# Designing a minibinder against a Cloacimonadota UPF0102 protein

A leucine at the very end of the chain marks one edge of the binding site on the UPF0102 protein GX466_01420, from a Cloacimonadota bacterium. A 65-residue minibinder lays two helices across this site. Every structure and binding outcome here is computed, and none has been measured.

Target: MQQQKAKEIFHVGEDLAAKFLANKGYAIVARNFRASTGEIDIIATRDDLLVFVEVKTRSKHSIKQALMNVSFTKRKRITLTAQRYTIQHPECVKSRIRFDLIVVLYFCHTDSYQIEHLEDAFLPEL

Starting binder: MSKKEKKKLKQKILLILWIALVYFYNKYSKLKEKYPGNKIINKIMEIIEKLFVEVLKEQIKTFNQ

Here is the predicted structure of the unmutated complex.
Amino acid sequence: MQQQKAKEIFHVGEDLAAKFLANKGYAIVARNFRASTGEIDIIATRDDLLVFVEVKTRSKHSIKQALMNVSFTKRKRITLTAQRYTIQHPECVKSRIRFDLIVVLYFCHTDSYQIEHLEDAFLPEL
Amino acid sequence: MSKKEKKKLKQKILLILWIALVYFYNKYSKLKEKYPGNKIINKIMEIIEKLFVEVLKEQIKTFNQ
């Protein structure tokens, strides 16, 4: 029974992150982009900027530790997958590339969400 | 080296170059924010953008082989 709420929170978190970015003036060009190398949660553009966004959705209980960081292994997968996106979409060739993190926190007491957007959260990794 | 081995090496070199270009562009973008209108920083960013175009052309060519 509680598993359905957890799945709903994940989907709401990604939707909220996309809406948050749109409200900041980004255009969402892809969601859940997959390649053999991995998956990218949100890909967005604004002006000459192409942003690859990782979304972390957590309950309040896990707020501190890894929330503001993307693991080394995850950064490598996102880097390779972002490269695959640029090969498949040569129209973005002159875009400036940035990797962001959005943390969506769910508060069960108030059934509410808090969003933290870390622009330029990590550099590409081999 | 076989043709297959040469292709894999080229793909790895292009990936390394792409990663380096992303890194340096981000670095100089931050410097541009600190020193807006600096012509040297702007010129370096233009060079990096030109190199991105060249690396992408080679990546597409190699990927389609």

Each step makes one or more swaps in the parent, the best binder so far, and compares the variant with it.

## 1. Leu15→Phe

Which binds the target more strongly, Leu15→Phe or the parent? Neither; they are predicted to be about equal, so the parent stays.

On the binder's first helix, Leu15 rests against the target's Leu80, Gln83 and terminal Leu126. Phenylalanine keeps these partners and also reaches target Thr79. There seems to be room for a ring, but no evident reward for it.

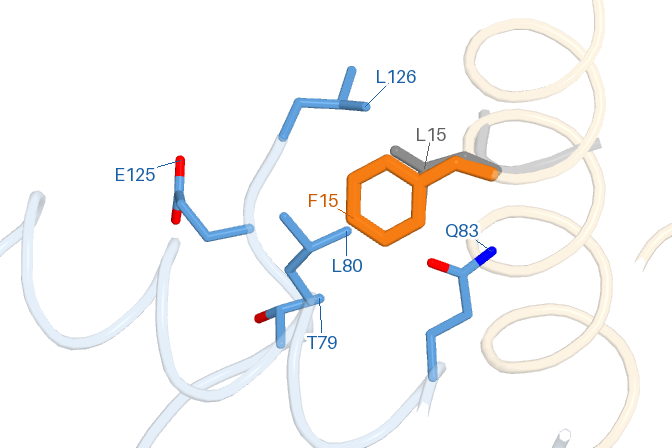
Leu15→Phe near target Thr79, Leu80, Gln83 and Leu126, with the old side chain gray, the new one orange and target residues blue. The close-ups each come from a single predicted structure, whose polar contacts are dashed; some don't hold up in repeat predictions, and the text doesn't count them.

## 2. Ile19→Val

If we swap in Ile19→Val, does the binder hold the target any differently? Yes, it is predicted to hold on better, and becomes the parent.

One turn along the same helix, Ile19 touches target Thr79, Pro124 and Leu126. Valine, a carbon shorter, gives up Thr79 but keeps the nonpolar proline and leucine. A lost contact does not itself explain a gain; perhaps isoleucine is a little crowded here.

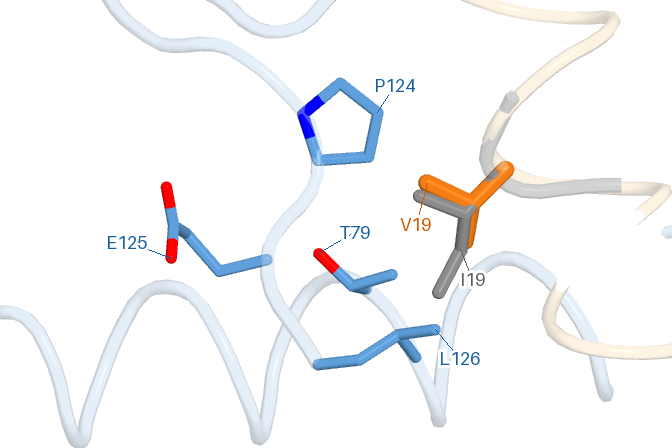
Ile19→Val with target Thr79, Pro124, Glu125 and Leu126.

## 3. Val19→Phe

Would Val19→Phe make the binder better? Probably not; predicted binding is far worse, and valine stays.

Valine nestles against target Pro124 and Leu126, whereas the phenylalanine variant cannot be placed reliably on the target. Both side chains are hydrophobic, so the likely problem is a ring too bulky for the space.

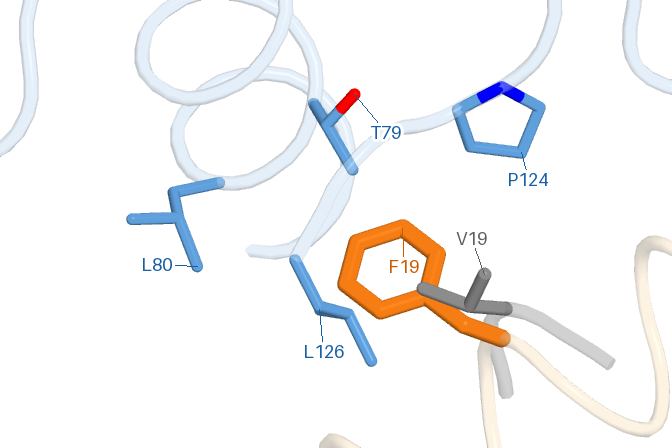
Val19→Phe with target Thr79, Leu80, Pro124 and Leu126.

## 4. Val19→Lys

How does Val19→Lys rank against the parent? The parent is predicted to bind far more strongly and is kept.

With lysine, the model finds no dependable arrangement of the complex. Target Pro124 and Leu126 offer valine a greasy surface, and a long, charged side chain there would plausibly shed water without finding a compensating partner.

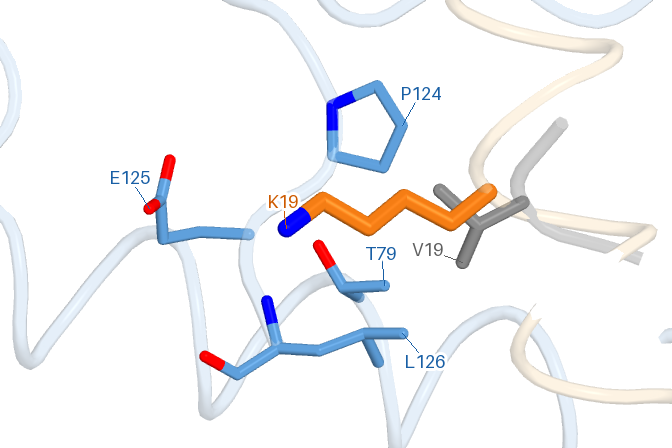
Val19→Lys with target Thr79, Pro124, Glu125 and Leu126.

## 5. Leu15→Phe/Phe63→Trp

Does Leu15→Phe/Phe63→Trp change the binder's grip? Not really; the prediction is much as before, and neither swap is kept.

Phe15 again adds target Thr79 to the leucine's contacts. Near the end of the binder's second helix, Trp63 lies against target Arg84 and Ile87, just as Phe63 does in this parent. The larger ring finds no new partner.

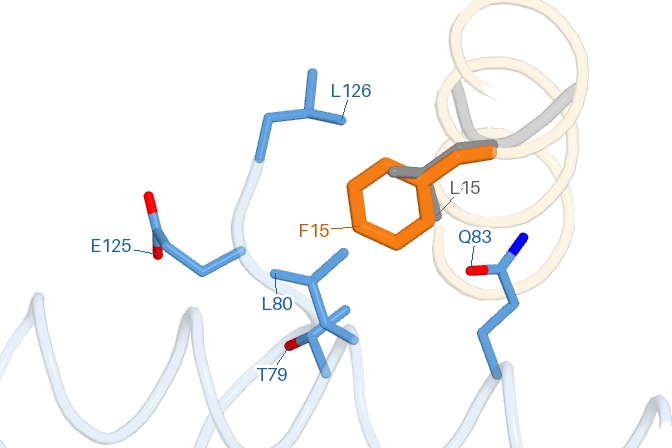
The Leu15→Phe swap with target Thr79, Leu80, Gln83, Glu125 and Leu126.

## 6. Val22→Ile/Asn26→Ser

Would Val22→Ile/Asn26→Ser improve the binder? Probably, yes; predicted binding is stronger, and both swaps carry forward.

Both sit on the first helix. Ile22 brings an extra carbon to valine's nonpolar partners, target Ile97 and Pro124. Asn26 leans on target Arg96 and hydrogen-bonds to it and to the Ile97 backbone; the shorter serine bonds to target Asp120 instead.

Elsewhere, binder Tyr25 gains a hydrogen bond to target Arg96, binder Phe52 and Val53 meet target Ile97 and Lys94 respectively, and binder Leu56 leaves target Ile87 and Pro90. Snugger packing or the rearranged bonds could be responsible, so neither swap can take the credit alone.

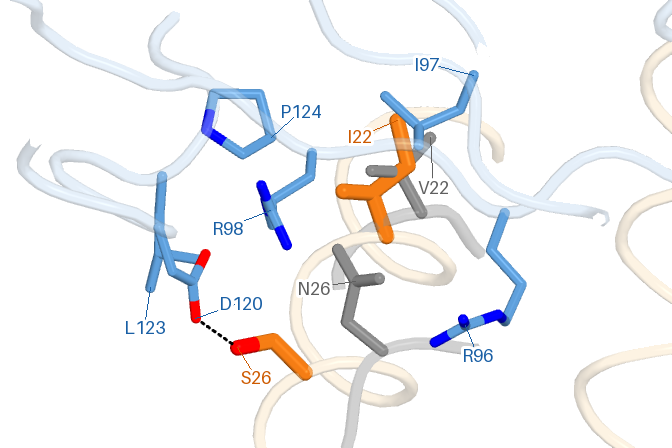
Val22→Ile/Asn26→Ser with target Arg96, Ile97, Asp120 and Pro124.

## 7. Val19→Asp

Which is the stronger binder, Val19→Asp or the parent? The parent, by a wide predicted margin, so it remains.

Valine's contacts with target Pro124 and Leu126 give way to a complex whose pose is uncertain. Aspartate is close to valine in size, which suggests that being small is not enough: this spot also seems to need a nonpolar side chain.

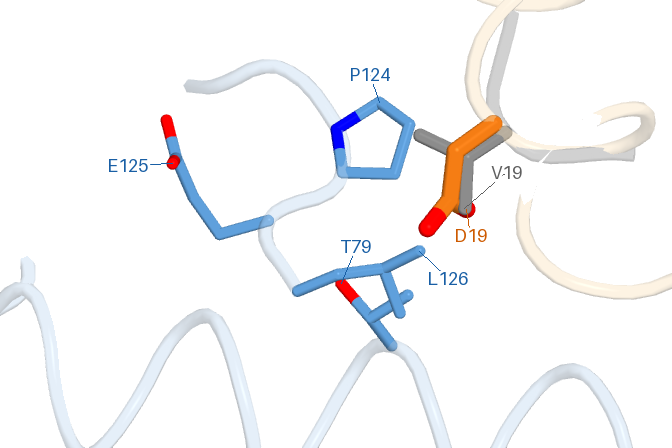
Val19→Asp, overlaid on the parent's pose, with target Thr79, Pro124, Glu125 and Leu126.

## 8. Lys57→Tyr

With Lys57→Tyr swapped in, does the binder hold on differently? Yes, its predicted hold weakens, and lysine stays.

On the second helix, Lys57 only grazes target Val93, and tyrosine makes no consistent contact at all. So small a change does little to explain the drop. Lysine may simply suit an exposed helical position better.

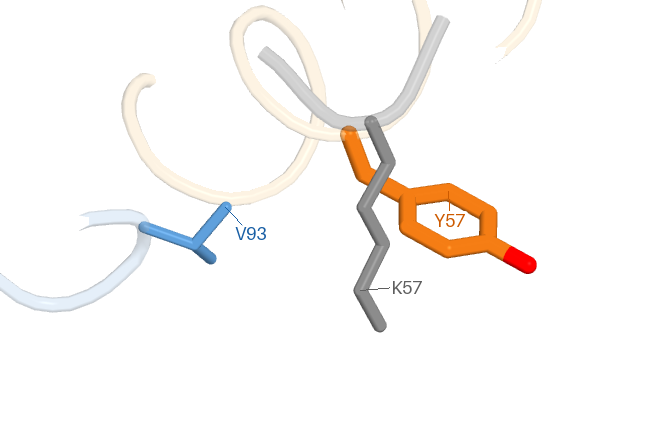
Lys57→Tyr with target Val93.

## 9. Ile60→Ser/Phe63→Tyr

Would Ile60→Ser/Phe63→Tyr make a better binder? Probably not; it is predicted to be far worse, and both swaps are dropped.

On the second helix, Ile60 covers target Ile87 and Pro90, whereas serine merely brushes Ile87. Tyr63 keeps phenylalanine's contact with target Ile87 and adds Arg84. Farther away, the Tyr25 and Ser26 hydrogen bonds to target Arg96 and Asp120 vanish, as does the Val53 contact with target Lys94. Lost hydrophobic cover at position 60 is a plausible cause, but the two swaps are not tested separately.

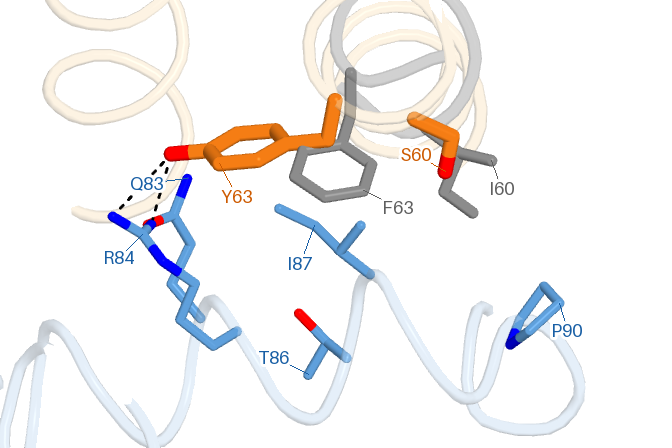
Ile60→Ser/Phe63→Tyr with target Arg84, Ile87 and Pro90.

## 10. Leu56→Gln

Rank Leu56→Gln against the parent: which binds more strongly? The variant appears stronger in the prediction and becomes the parent.

Leu56, on the second helix, sits against target Thr86 and Val93. Glutamine instead hydrogen-bonds to the backbone of Val93 and Ser95 in a target loop. Its amide can probably satisfy exposed backbone groups that leucine cannot.

The neighbours adjust too. Binder Gln59 now touches and hydrogen-bonds to target Gln83, binder Ile60 shifts from target Ile87 to Val93, and binder Val53 lets go of Val93.

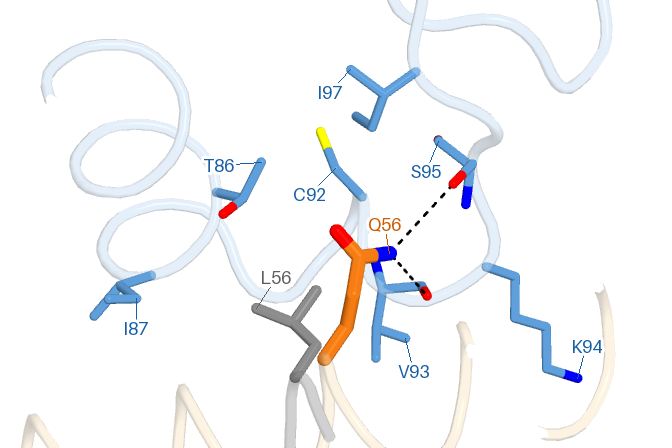
Leu56→Gln with target Thr86, Val93, Lys94 and Ser95.

## 11. Ile22→Trp/Asn64→Tyr

If we swap in Ile22→Trp/Asn64→Tyr, does the hold change? Not really; it is computed to be about the same, so the parent stands.

Trp22 keeps isoleucine's partners, target Ile97 and Pro124, and extends to Arg98 and Phe99. At the tip of the second helix, Asn64 skims target Ile87, and tyrosine only skims Ile87 and Gln88. Binder Ile60 regains target Ile87, but Ser26 loses its bond to target Asp120, Gln56 its bond to the target's Ser95 backbone, and Lys57 its contact with target Val93. Gains and losses may cancel.

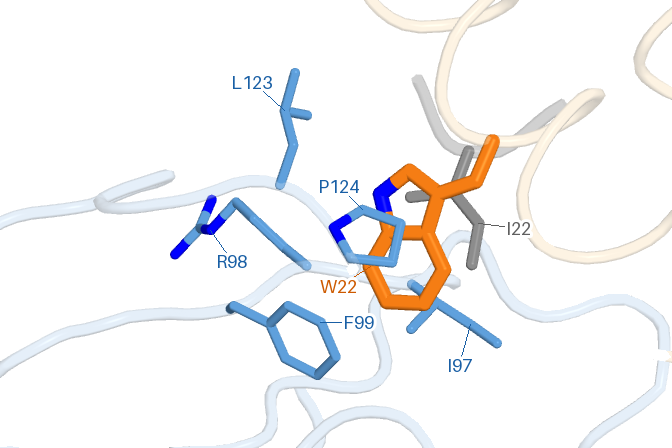
The Ile22→Trp swap with target Ile97, Arg98, Phe99 and Pro124.

## 12. Val53→Asn

Would Val53→Asn help? Probably not; predicted binding looks unchanged, and valine stays.

On the second helix, Val53 lies along target Lys94. Asparagine keeps that contact and adds a hydrogen bond to target Arg96. Binder Lys30 also forms a salt bridge with target Asp120, and binder Gln56 touches target Val93. The new polar links may do little more than replace bonds to water.

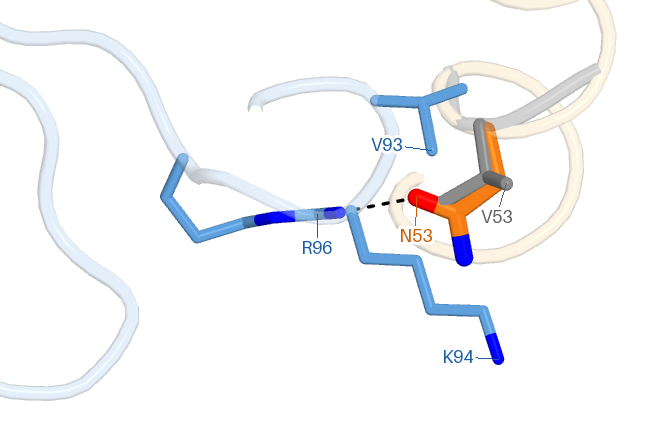
Val53→Asn with target Val93, Lys94 and Arg96.

## 13. Tyr25→Trp

Which holds the target more tightly, Tyr25→Trp or the parent? Neither; they look equivalent in the model, and tyrosine is kept.

On the first helix, Tyr25 both lies against target Arg96 and hydrogen-bonds to it. Tryptophan keeps only the packing, while binder Glu49 comes near the like-charged target Asp48. Aromatic rings pair well with arginine, so the ring may matter more than the bond.

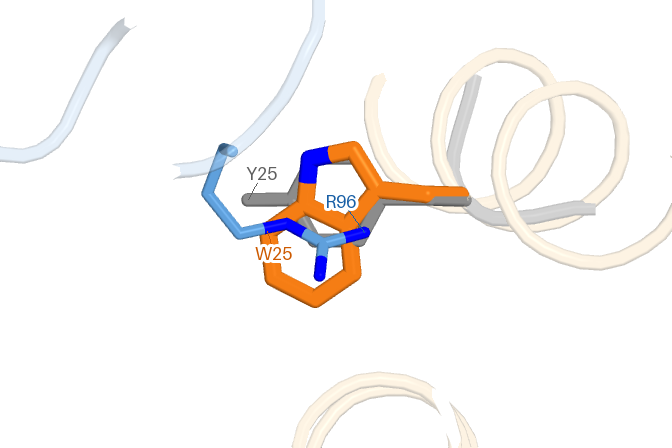
Tyr25→Trp with target Arg96.

## 14. Phe63→Met

Does the binder grip any differently with Phe63→Met? Not really; the predicted grip is as before, and the swap is not adopted.

Methionine covers target Ile87 as phenylalanine does, though binder Gln59 loses its hydrogen bond to target Gln83. A flexible hydrophobic chain apparently serves as well as a ring here.

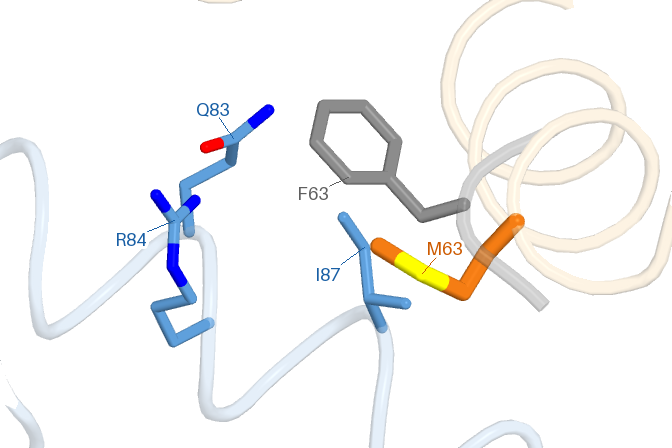
Phe63→Met with target Gln83, Arg84 and Ile87.

## 15. Val53→Ile

Would Val53→Ile strengthen the binder? Probably not; it is predicted to perform like the parent, which stays.

Isoleucine meets target Lys94 just as valine does, and the salt bridge from binder Lys30 to target Asp120 appears again. With valine, asparagine and isoleucine faring alike, this position seems undemanding.

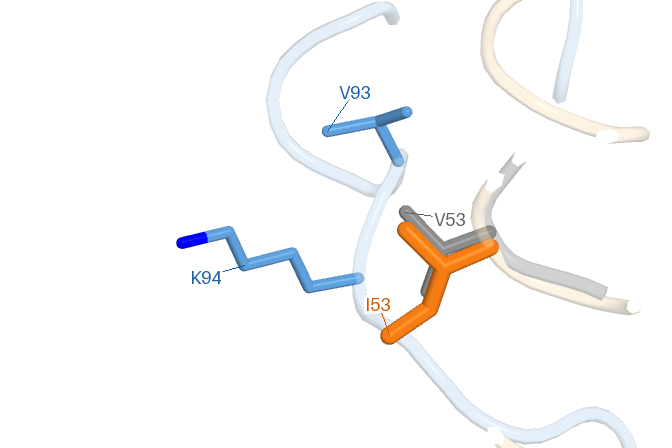
Val53→Ile with target Val93 and Lys94.

## 16. Ile60→Val

How does Ile60→Val compare with the parent? They are predicted to bind about equally, so isoleucine remains.

Ile60 spans target Pro90 and Val93, while valine reaches only Pro90. Binder Gln56 picks up contact with Val93 and a hydrogen bond to the target's Cys92 backbone, and binder Lys30 pairs with target Asp120. These may offset the lost carbon.

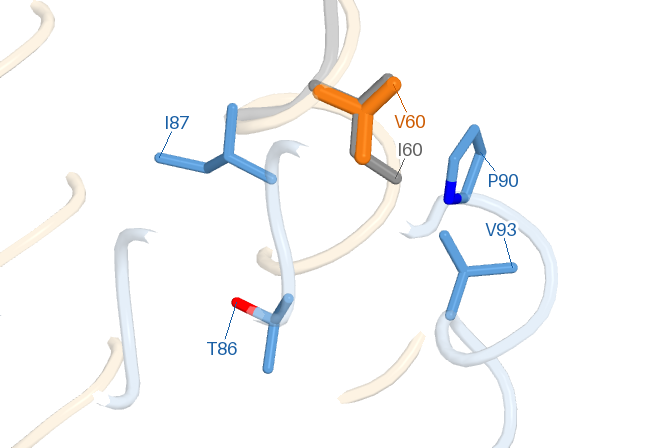
Ile60→Val with target Thr86, Ile87, Pro90 and Val93.

## The resulting design

The best binder comes from step 10 and carries Ile19→Val/Val22→Ile/Asn26→Ser/Leu56→Gln. It is predicted to bind far better than the starting design, with a confidently modelled interface.

Final binder: MSKKEKKKLKQKILLILWVALIYFYSKYSKLKEKYPGNKIINKIMEIIEKLFVEVQKEQIKTFNQ

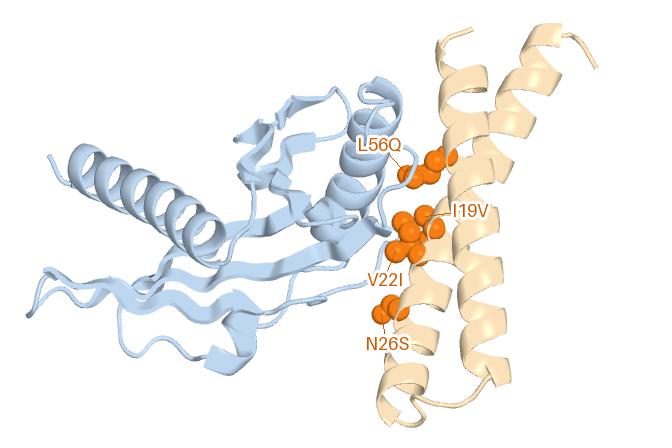
The whole final complex, with the target pale blue, the binder pale orange and side chains that differ from the start as orange spheres.

## What this target wants

On the first helix, the predictions favor a hydrophobic face: binder Leu15 on target Leu80 and Leu126, Trp18 on target Ala82 and Gln83, Ile22 on target Ile97 and Pro124, and Tyr23 on target Leu123. Position 19, against target Pro124 and Leu126, is the most selective one tested and prefers small, nonpolar valine. An aromatic ring at 25 suits target Arg96. Ser26 bonds to target Asp120, though its benefit is seen only together with Ile22.

On the second helix, the predictions favor glutamine at 56, where it reaches the target's loop backbone. Hydrophobic side chains at 52, 60 and 63 cover target Ile97, Pro90, Val93 and Ile87, and positions 53 and 63 tolerate some variety.

They argue against bulk or charge at 19, tyrosine at 57, and serine at 60 combined with tyrosine at 63. Larger rings and extra contacts do not by themselves promise stronger predicted binding.